# Tuning an antibody Fv against a TfoX N-terminal domain protein

The binder covers a stretch of strands and loops on a TfoX N-terminal domain-containing protein from Chloroflexota. A run of arginine and lysine lies on one side of this surface, next to a broad patch of methionines and aromatic rings.

Target sequence: MIQRTQYRRKAVAKEEASKANRKWRPAPDELVRTFEQALQQLPEATRRKMFGYPCAFAGGHMFTGIHQESMFLRLSDEDRAAFLELDGASRFEPSPGRVMHEYVVVPEAMLGSEEQLDLWFQKAFAYAKSLPPKPPKKRRSKRAR

Starting Fv: VH: QVQLQESGAEVMKPGASVKISCKATGYISTDSETEWMKQRPGGGLEYIGEIYISNGETYYNEKFKGKATFTADTSSNTAYMQLSSLTSEDSAVYYCAREEGETQYWGQGTTLTVSS VL: DIELTQSPATLSVTPGDSVSLSCRASQSVEFFLHWYQQKSHEPPRLLIKYISTLASGIPSRFSGSGSGTDFTLSINSVETEDFGMYFCGQANSESITFGGGTKLEIK

In silico complex, binder last:
């Protein structure tokens, strides 16, 4: 098994080096569709793309988005504490050592539950709305005309 | 090959209005925002705002509300920015930018000169 | 608005030197901090996104680091094509803001 062991060690080293380089990768199509579907309940949210990754704002504050294969939410301290007790939940760490204090990653199991995802999107939206507004809310068409 | 083509340079008098266009050619989706930036001579970049071409949704930096107005034509994949009540402070190069996948494309810039 | 302060305003260097450019935010921008390069008479181009991720086609001599409010763009062994303006920009808020820029010029 010496040859398989050497191959595995070499493969692991390559994967670790690739992660350290933090290469951009397109978000999975199904993750994007799930994100867009969850945002349908929040028509006041402003949708954007940031270098190919969708995200959303409320009251001038980002509250959700996708980065690579992860969907993240910005939550209040109380909601974040509750969220992190869920199986598979984690803090958002988009690159090694960069923990995003107020953000969590949606666990894989929740992506299959429209009800749970809708609940937590509502909580993230409410938190963003509770923060001091930076710009005024957009008014569709009033300023575009 | 994706390109953003802006309308040509403009020389305008104070008080006038001008409309700058930004047309995407090549393969680029209409489901991304067209962002607008201002750059005065020797100065940094200022974000004016953006428009989502497919549905006309807009966002304006507070500094430019009442100055800039965005519109779009989905069928020609073109975004427009109108600047009203021009003053010498509006003399600048104006850029549009869009994204396709991870790639960000910028127009060549539209030079606006407002002179009395 | 989130203010971005870049320093120094100008760096005069010889090709082959290694340099670091600073960007400081008035409040946390998380990892939504990006770097742009602008050569004379050209539009800006995206150089680095999300603090440290090189944009497509950008040489590996460029790197980004930092967190929260303090960010650094590093150029290892400056080449003649690297001279120009460098801007940081943040997208943690809906109203994107840019730093005032650092001019990298030949000594």
């Amino acid at each position: 098994m010496i040859q398989r062991t050497q191959y595995r060690r070499k493969a692991v080293a390559k994967e670790e080096a690739s992660k350290a380089n933090r290469k951009w990768r397109p978000a999975p199509d199904e993750l994007v569709r799930t994100f867009e579907q969850a945002l349908q309940q929040l028509p006041e949210a402003t949708r954007r793309k940031m270098f190919g990754y969708p995200c959303a704002f409320a009251g001038g504050h980002m509250f959700t988005g996708i980065h690579q294969e992860s969907m993240f939410l910005r939550l209040s301290d109380e909601d974040r504490a509750a969220f992190l007790e869920l199986d598979g939940a984690s803090r958002f760490e988009p690159s090694p050592g960069r923990v995003m204090h107020e953000y969590v990653v949606v666990p894989e199991a929740m992506l299959g539950s429209e009800e749970q995802l809708d609940l937590w999107f509502q909580k993230a939206f409410a938190y963003a709305k509770s923060l001091p507004p930076k710009p005024p809310k957009k008014r569709r068409s009033k300023r575009a005309r | 090959q994706v390109q953003l083509q802006e309308s040509g340079a403009e020389v305008m008098k104070p008080g006038a209005s001008v409309k700058i266009s930004c047309k995407a050619t090549g393969y680029i989706s209409t489901d991304s925002e067209t962002e607008w930036m201002k750059q005065r001579p020797g100065g940094g970049l200022e974000y004016i705002g953006e428009i989502y071409i497919s549905n006309g949704e807009t966002y304006y930096n507070e500094k430019f509300k009442g100055k800039a107005t965005f519109t779009a034509d989905t069928s020609s994949n073109t975004a427009y920015m109108q600047l009203s009540s021009l003053t010498s402070e509006d003399s600048a190069v104006y850029y549009c930018a869009r994204e396709e996948g991870e790639t960000q494309y910028w127009g060549q810039g539209t030079t606006l000169t407002v002179s009395s | 608005d989130i203010e971005l302060t870049q320093s120094p305003a100008t760096l005069s260097v010889t090709p082959g030197d290694s340099v670091s450019l600073s960007c400081r935010a008035s409040q946390s921008v998380e990892f939504f901090l990006h770097w742009y390069q602008q050569k004379s008479h050209e539009p800006p181009r995206l150089l680095i996104k999300y603090i440290s991720t090189l944009a497509s086609g950008i040489p590996s001599r460029f790197s980004g680091s930092g967190s929260g409010t303090d960010f650094t763009l590093s150029i290892n062994s400056v080449e003649t094509e690297d001279f120009g303006m460098y801007f940081c920009g943040q997208a943690n808020s809906e109203s994107i803001t840019f730093g005032g820029g650092t001019k990298l010029e030949i000594k």

HC and LC mark the binder's heavy and light chains, and residues without a chain label belong to the target. Numbering is sequential along each chain. Every structure and every shift in binding described here is computed, and none has been confirmed by measurement. Each trial starts from the working design, meaning the best one so far.

## Trial 1: HC G101→A, LC Y50→K, LC S93→G

LC Y50, in CDR-L2, hydrogen-bonds to the M50 backbone and lies against M50, F51, Y53 and H67, while the other two residues only graze the target. According to the structural model, these replacements sharply decrease binding.

The variant cannot be placed reliably on the target. Losing the tyrosine is the likeliest cause, though this trial does not isolate it.

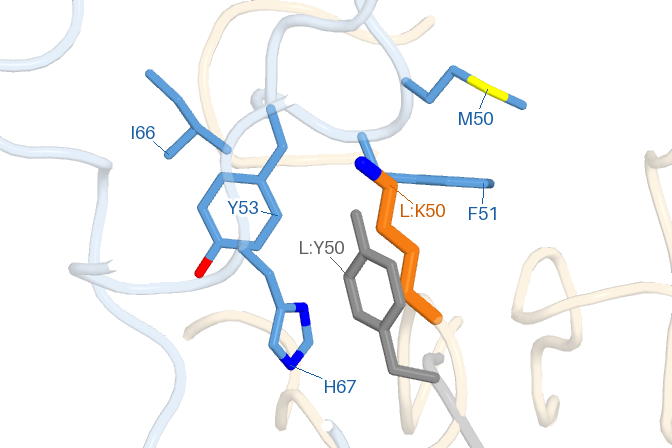
LC Y50→K near M50, F51, Y53 and H67, with the old side chain gray, the new one orange and target residues blue. In every panel, a dashed line is a polar contact in that particular model; only those that persist from model to model count as bonds in the text.

## Trial 2: LC F31→L

LC F31, in CDR-L1, nestles among H67, F92, P94 and M100. With leucine there, the predicted grip loosens greatly.

No dependable binding geometry emerges. Leucine is still hydrophobic, so the site probably needs the size and flat face of a ring.

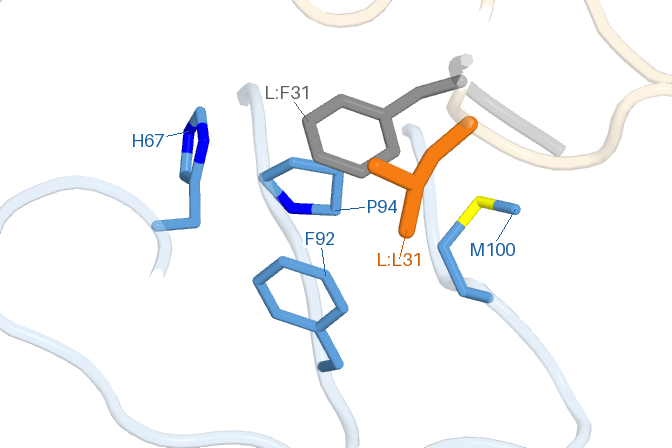
LC F31→L among H67, F92, P94 and M100.

## Trial 3: LC Y50→D, LC T53→S, LC S93→D

LC Y50 sits against M50, F51, Y53 and H67. LC T53 brushes R22 and W24, and LC S93 brushes F57 and G60. The binder bearing these replacements is predicted to underperform the working design.

LC D50 touches Y53 and hydrogen-bonds to H67 but gives up M50 and F51, and the binder shifts. This again suggests that the tyrosine matters, although the other replacements may contribute.

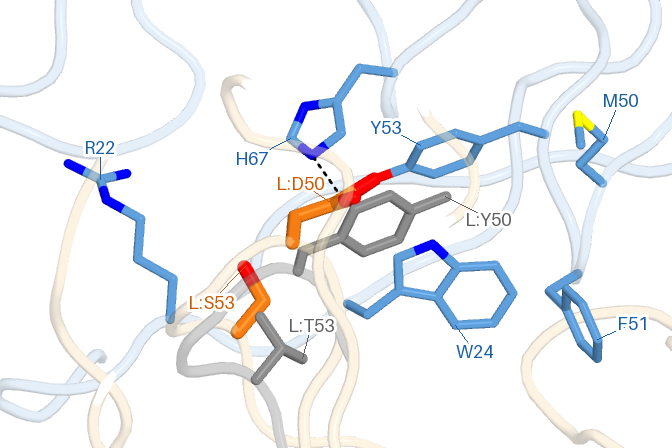
LC Y50→D and LC T53→S with R22, W24, M50, F51, Y53 and H67.

## Trial 4: HC N55→Q, HC E57→D, LC F31→Y

The two CDR-H2 residues have no lasting target contact, while LC F31 meets H67, F92, P94 and M100. In the model, the combination decreases binding.

The binder shifts, and LC Y31 keeps P94 and M100 but trades H67 and F92 for R98. HC Q55 only skims R47. The added hydroxyl may fit poorly in the phenylalanine's site, but its effect cannot be separated from the rest.

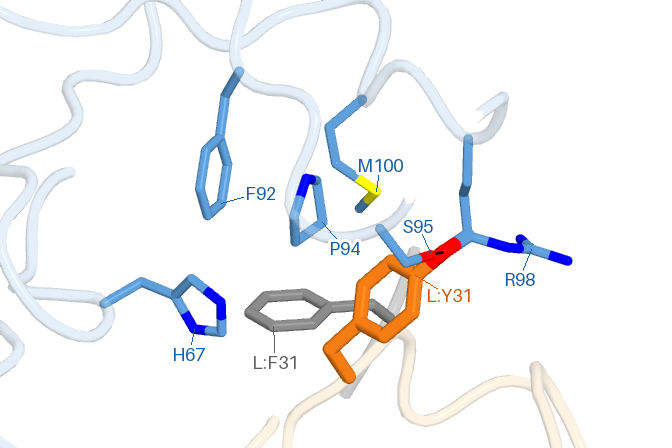
LC F31→Y with H67, F92, P94, R98 and M100.

## Trial 5: LC F32→A

LC F32, also in CDR-L1, rests on M50, M62 and F72. The alanine variant's computed grip loosens.

Its placement is too uncertain to show contacts. A methyl group presumably leaves much of this hydrophobic patch uncovered.

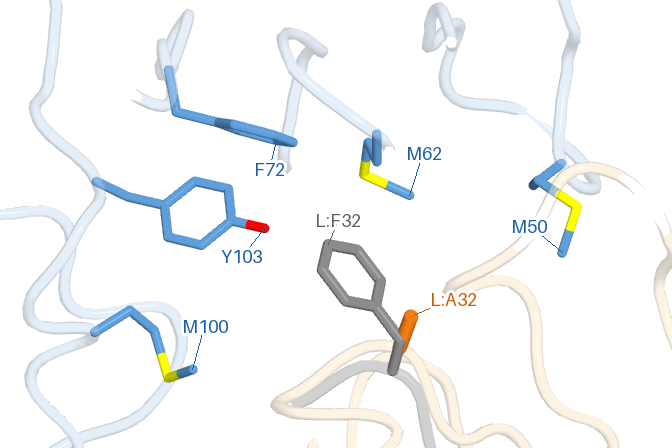
LC F32→A beside M50, M62 and F72.

## Trial 6: LC F31→N

A small polar amide replaces the ring that contacts H67, F92, P94 and M100. This binder is predicted to fall far short of the working design.

The model finds no convincing bound arrangement. Together with the leucine result, this suggests a need for aromatic bulk here.

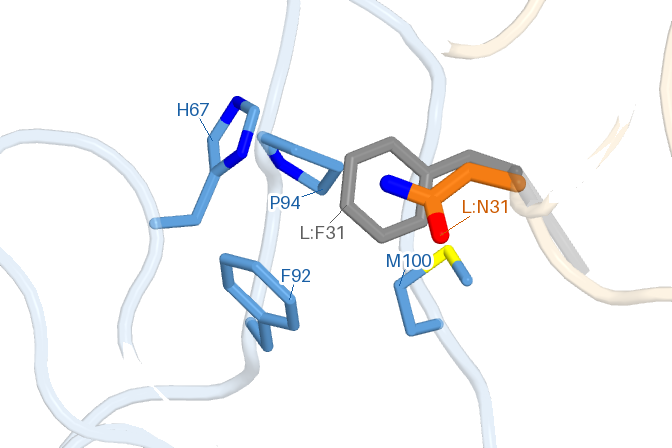
LC F31→N near H67, F92, P94 and M100, with the variant laid onto the earlier design's pose.

## Trial 7: HC N55→D

HC N55, in CDR-H2, makes no consistent contact with the target. According to the model, aspartate here decreases binding.

HC D55 only just reaches R47, and the binder moves. An acid near an arginine looks attractive on paper, and the contacts do not explain the loss.

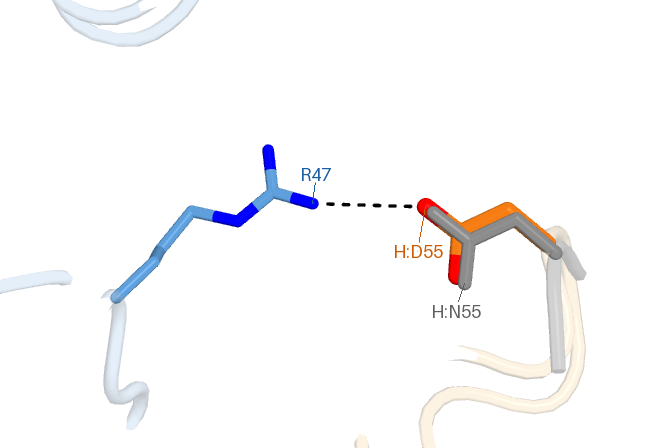
HC N55→D near R47, with the old binder laid onto the new pose.

## Trial 8: HC E99→R

HC E99, in CDR-H3, leans on F51 and hydrogen-bonds to the backbone of F51 and G52. The variant's predicted grip loosens drastically.

No reliable complex is found. Glutamate can accept hydrogen bonds from backbone amides, whereas arginine's side chain is a bulkier donor, so it probably cannot hold this loop in the same way.

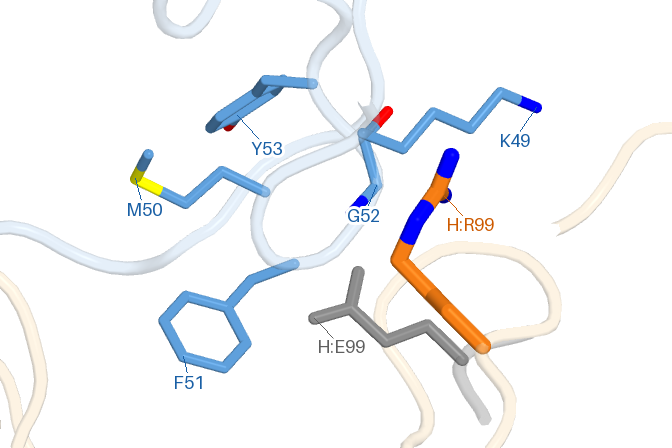
HC E99→R near K49, F51 and G52, with the variant laid onto the earlier design's pose.

## Trial 9: HC S32→D

HC S32, in CDR-H1, has no stable partner on the target. The binder bearing aspartate is predicted to outperform the working design, until now the starting Fv, and takes its place.

HC D32 forms a salt bridge with K49, while HC D31 loses its own. The bridge has moved one position, so the gain may reflect a better approach to the lysine.

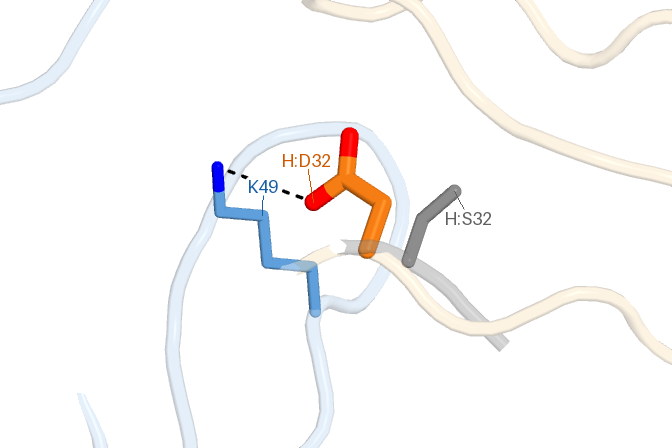
HC S32→D beside K49.

## Trial 10: HC D32→A

This replacement removes the carboxylate that pairs with K49. Modelled binding decreases, so HC D32 stays.

Alanine makes no lasting contact and the binder shifts, supporting the idea that this position helps by reaching K49.

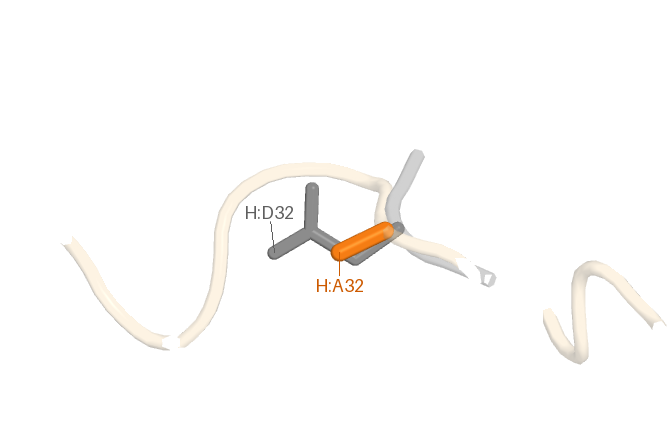
HC D32→A, with the old binder laid onto the new pose and no target residue close enough to draw.

## Trial 11: LC E94→K

LC E94, in CDR-L3, touches T46, F57 and G60. It hydrogen-bonds to T46 and, through its backbone, to R48 and G60. The lysine variant's predicted grip tightens greatly, and it becomes the working design.

LC K94 keeps the packing and backbone bonds, and swaps the T46 hydrogen bond for one to the R47 backbone. Elsewhere, HC E35 gains a salt bridge with R48 and HC Y52 meets R47, while light-chain contacts with W24 and Y53 lapse. Since the lysine sits near the like-charged R48, the benefit may come more from removing glutamate than from adding a positive charge.

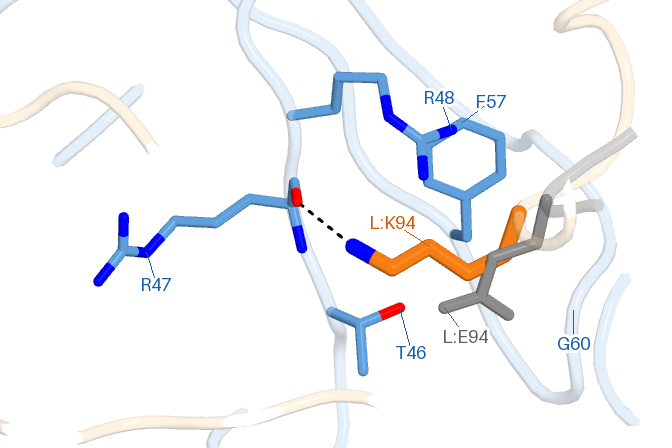
LC E94→K with T46, R47, R48, F57 and G60.

## Trial 12: HC E33→Q, HC Y52→W, LC K94→A

HC E33 lies against R48 and bonds to the K49 backbone. HC Y52 contacts R47 and bonds to its backbone, and LC K94 rests on T46, F57 and G60. The binder bearing all three replacements is predicted to outperform the working design, and they are carried forward.

HC Q33 and HC W52 keep the old contacts and add packing against K49 and R48, respectively. LC A94 retains its backbone bonds without putting a positive charge beside R48, though the HC E35 salt bridge disappears. Broader packing and reduced repulsion are both plausible, and no single replacement can take the credit.

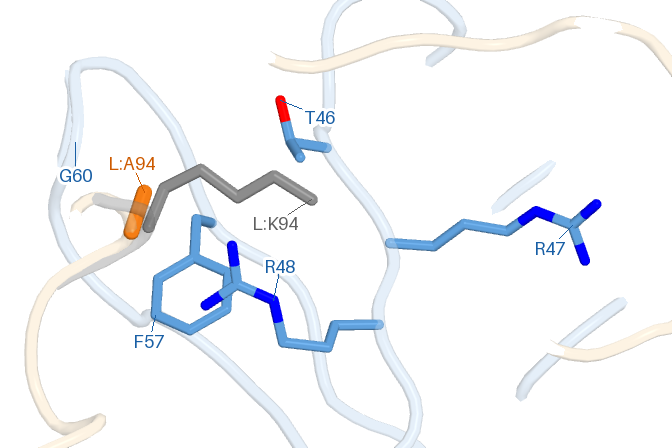
LC K94→A with T46, R47, R48, F57 and G60.

## Trial 13: HC D31→T, HC S54→T, LC A94→S

HC D31 now pairs with R47, bonds through its backbone to K49 and sits near the like-charged E36. HC S54 grazes R47, and LC A94 contacts R48, F57 and G60. In the model, these replacements leave binding about the same, and they are not kept.

LC S94 reproduces alanine's contacts, while HC T31 merely brushes K49. Losing attraction to R47 and repulsion from E36 may roughly cancel.

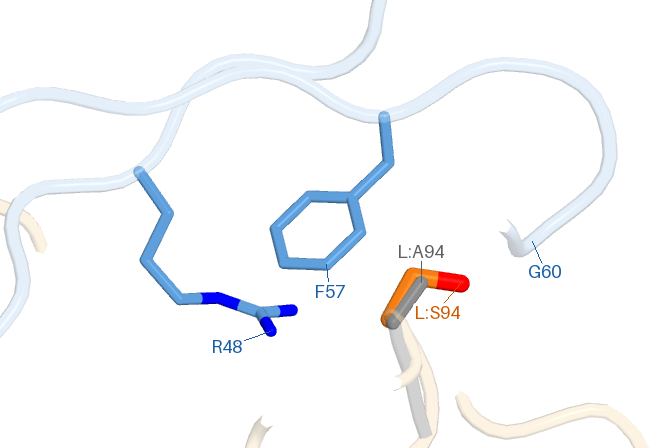
LC A94→S with R48, F57 and G60.

## Trial 14: LC K49→R

LC K49 is a framework residue lying against F51. With arginine, the predicted grip neither tightens nor loosens appreciably, so lysine stays.

LC R49 keeps F51 and adds W24, but LC Y50 loses Y53, which looks like an even trade.

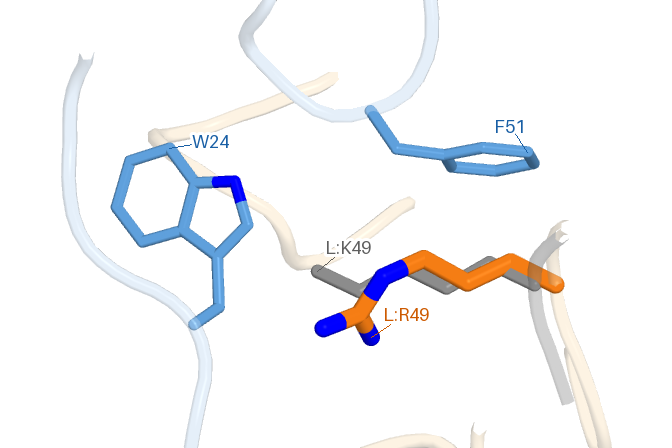
LC K49→R beside W24 and F51.

## Trial 15: HC D32→Y, HC G101→E, HC E102→N

HC D32 pairs with K49, HC G101 shares a backbone hydrogen bond with G52, and HC E102 touches W24. This variant is predicted to perform like the working design and is not adopted.

HC Y32 lies against K49 in place of the salt bridge. HC E101 reaches W24 and P26, while HC N102 loses contact. Packing may substitute for charge pairing at K49, or gains and losses across the loops may balance.

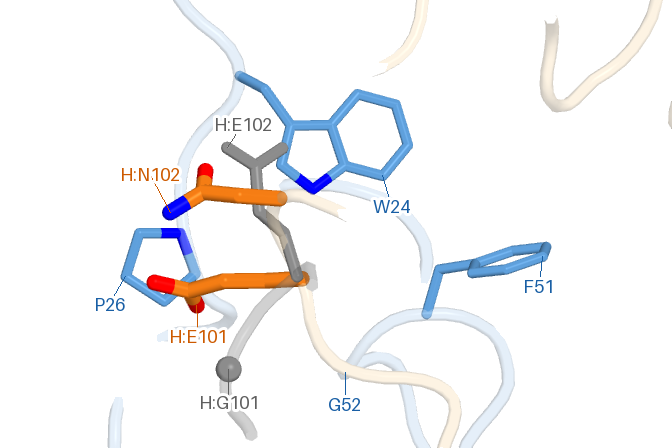
HC G101→E and HC E102→N with W24, P26, F51 and G52.

## Trial 16: HC Y59→H

HC Y59, in CDR-H2, rests against T46. According to the model, histidine leaves binding essentially unaffected, and tyrosine is retained.

HC H59 makes the same contact, so either ring seems adequate.

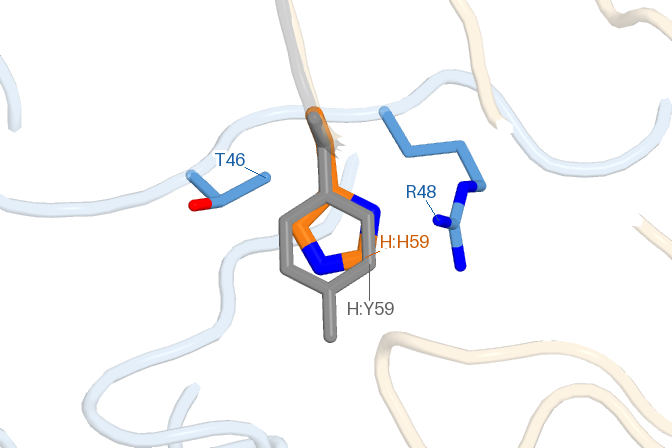
HC Y59→H near T46 and R48, with the old binder laid onto the new pose.

## Trial 17: HC N55→E

In the working design, HC N55 makes only glancing contact with R47. The glutamate variant's computed grip is about unchanged, so asparagine stays.

HC E55 does form a salt bridge with R47. That arginine already pairs with HC D31 and HC E57, which may leave little for another acid to add.

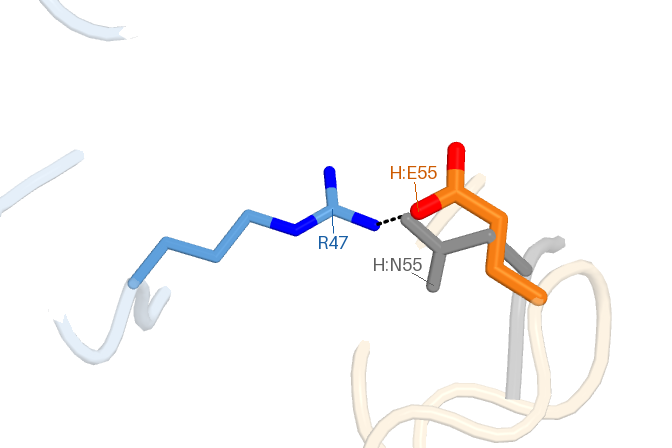
HC N55→E beside R47.

## The final design

The best design comes from trial 12 and carries HC S32→D, HC E33→Q, HC Y52→W and LC E94→A. It is predicted to bind far better than the starting Fv, and its interface is modelled with confidence.

Final Fv: VH: QVQLQESGAEVMKPGASVKISCKATGYISTDDQTEWMKQRPGGGLEYIGEIWISNGETYYNEKFKGKATFTADTSSNTAYMQLSSLTSEDSAVYYCAREEGETQYWGQGTTLTVSS VL: DIELTQSPATLSVTPGDSVSLSCRASQSVEFFLHWYQQKSHEPPRLLIKYISTLASGIPSRFSGSGSGTDFTLSINSVETEDFGMYFCGQANSASITFGGGTKLEIK

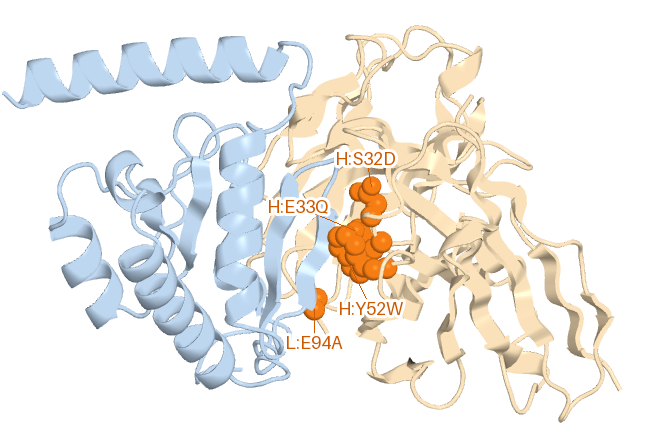
The final complex, with the target pale blue, the binder pale orange and side chains that differ from the start as orange spheres.

## What this target wants

On the hydrophobic patch, the predictions favor light-chain aromatics: LC F31 against H67, F92, P94 and M100, and LC F32 over M50 and M62. LC Y50 probably belongs with them, although it is only replaced alongside other residues. Nearby, HC E99 holds the backbone of F51 and G52 and is strongly preferred to arginine.

Along the basic strand from R47 to K49, they favor a side chain at HC 32 that reaches K49, with aspartate the best supported. HC Q33, HC W52 and LC A94 are favored as a set. LC 94 keeps its backbone bonds with every residue tried, and a small neutral side chain appears sufficient.

The predictions argue against shrinking the light-chain rings, reversing the charge at HC 99, and using glutamate at LC 94 or aspartate at HC 55. Conservative replacements at LC 49 and HC 59 are tolerated without predicted gain, as is an extra salt bridge to R47. Even on this basic surface, the predicted value of an acid depends on exactly where it sits.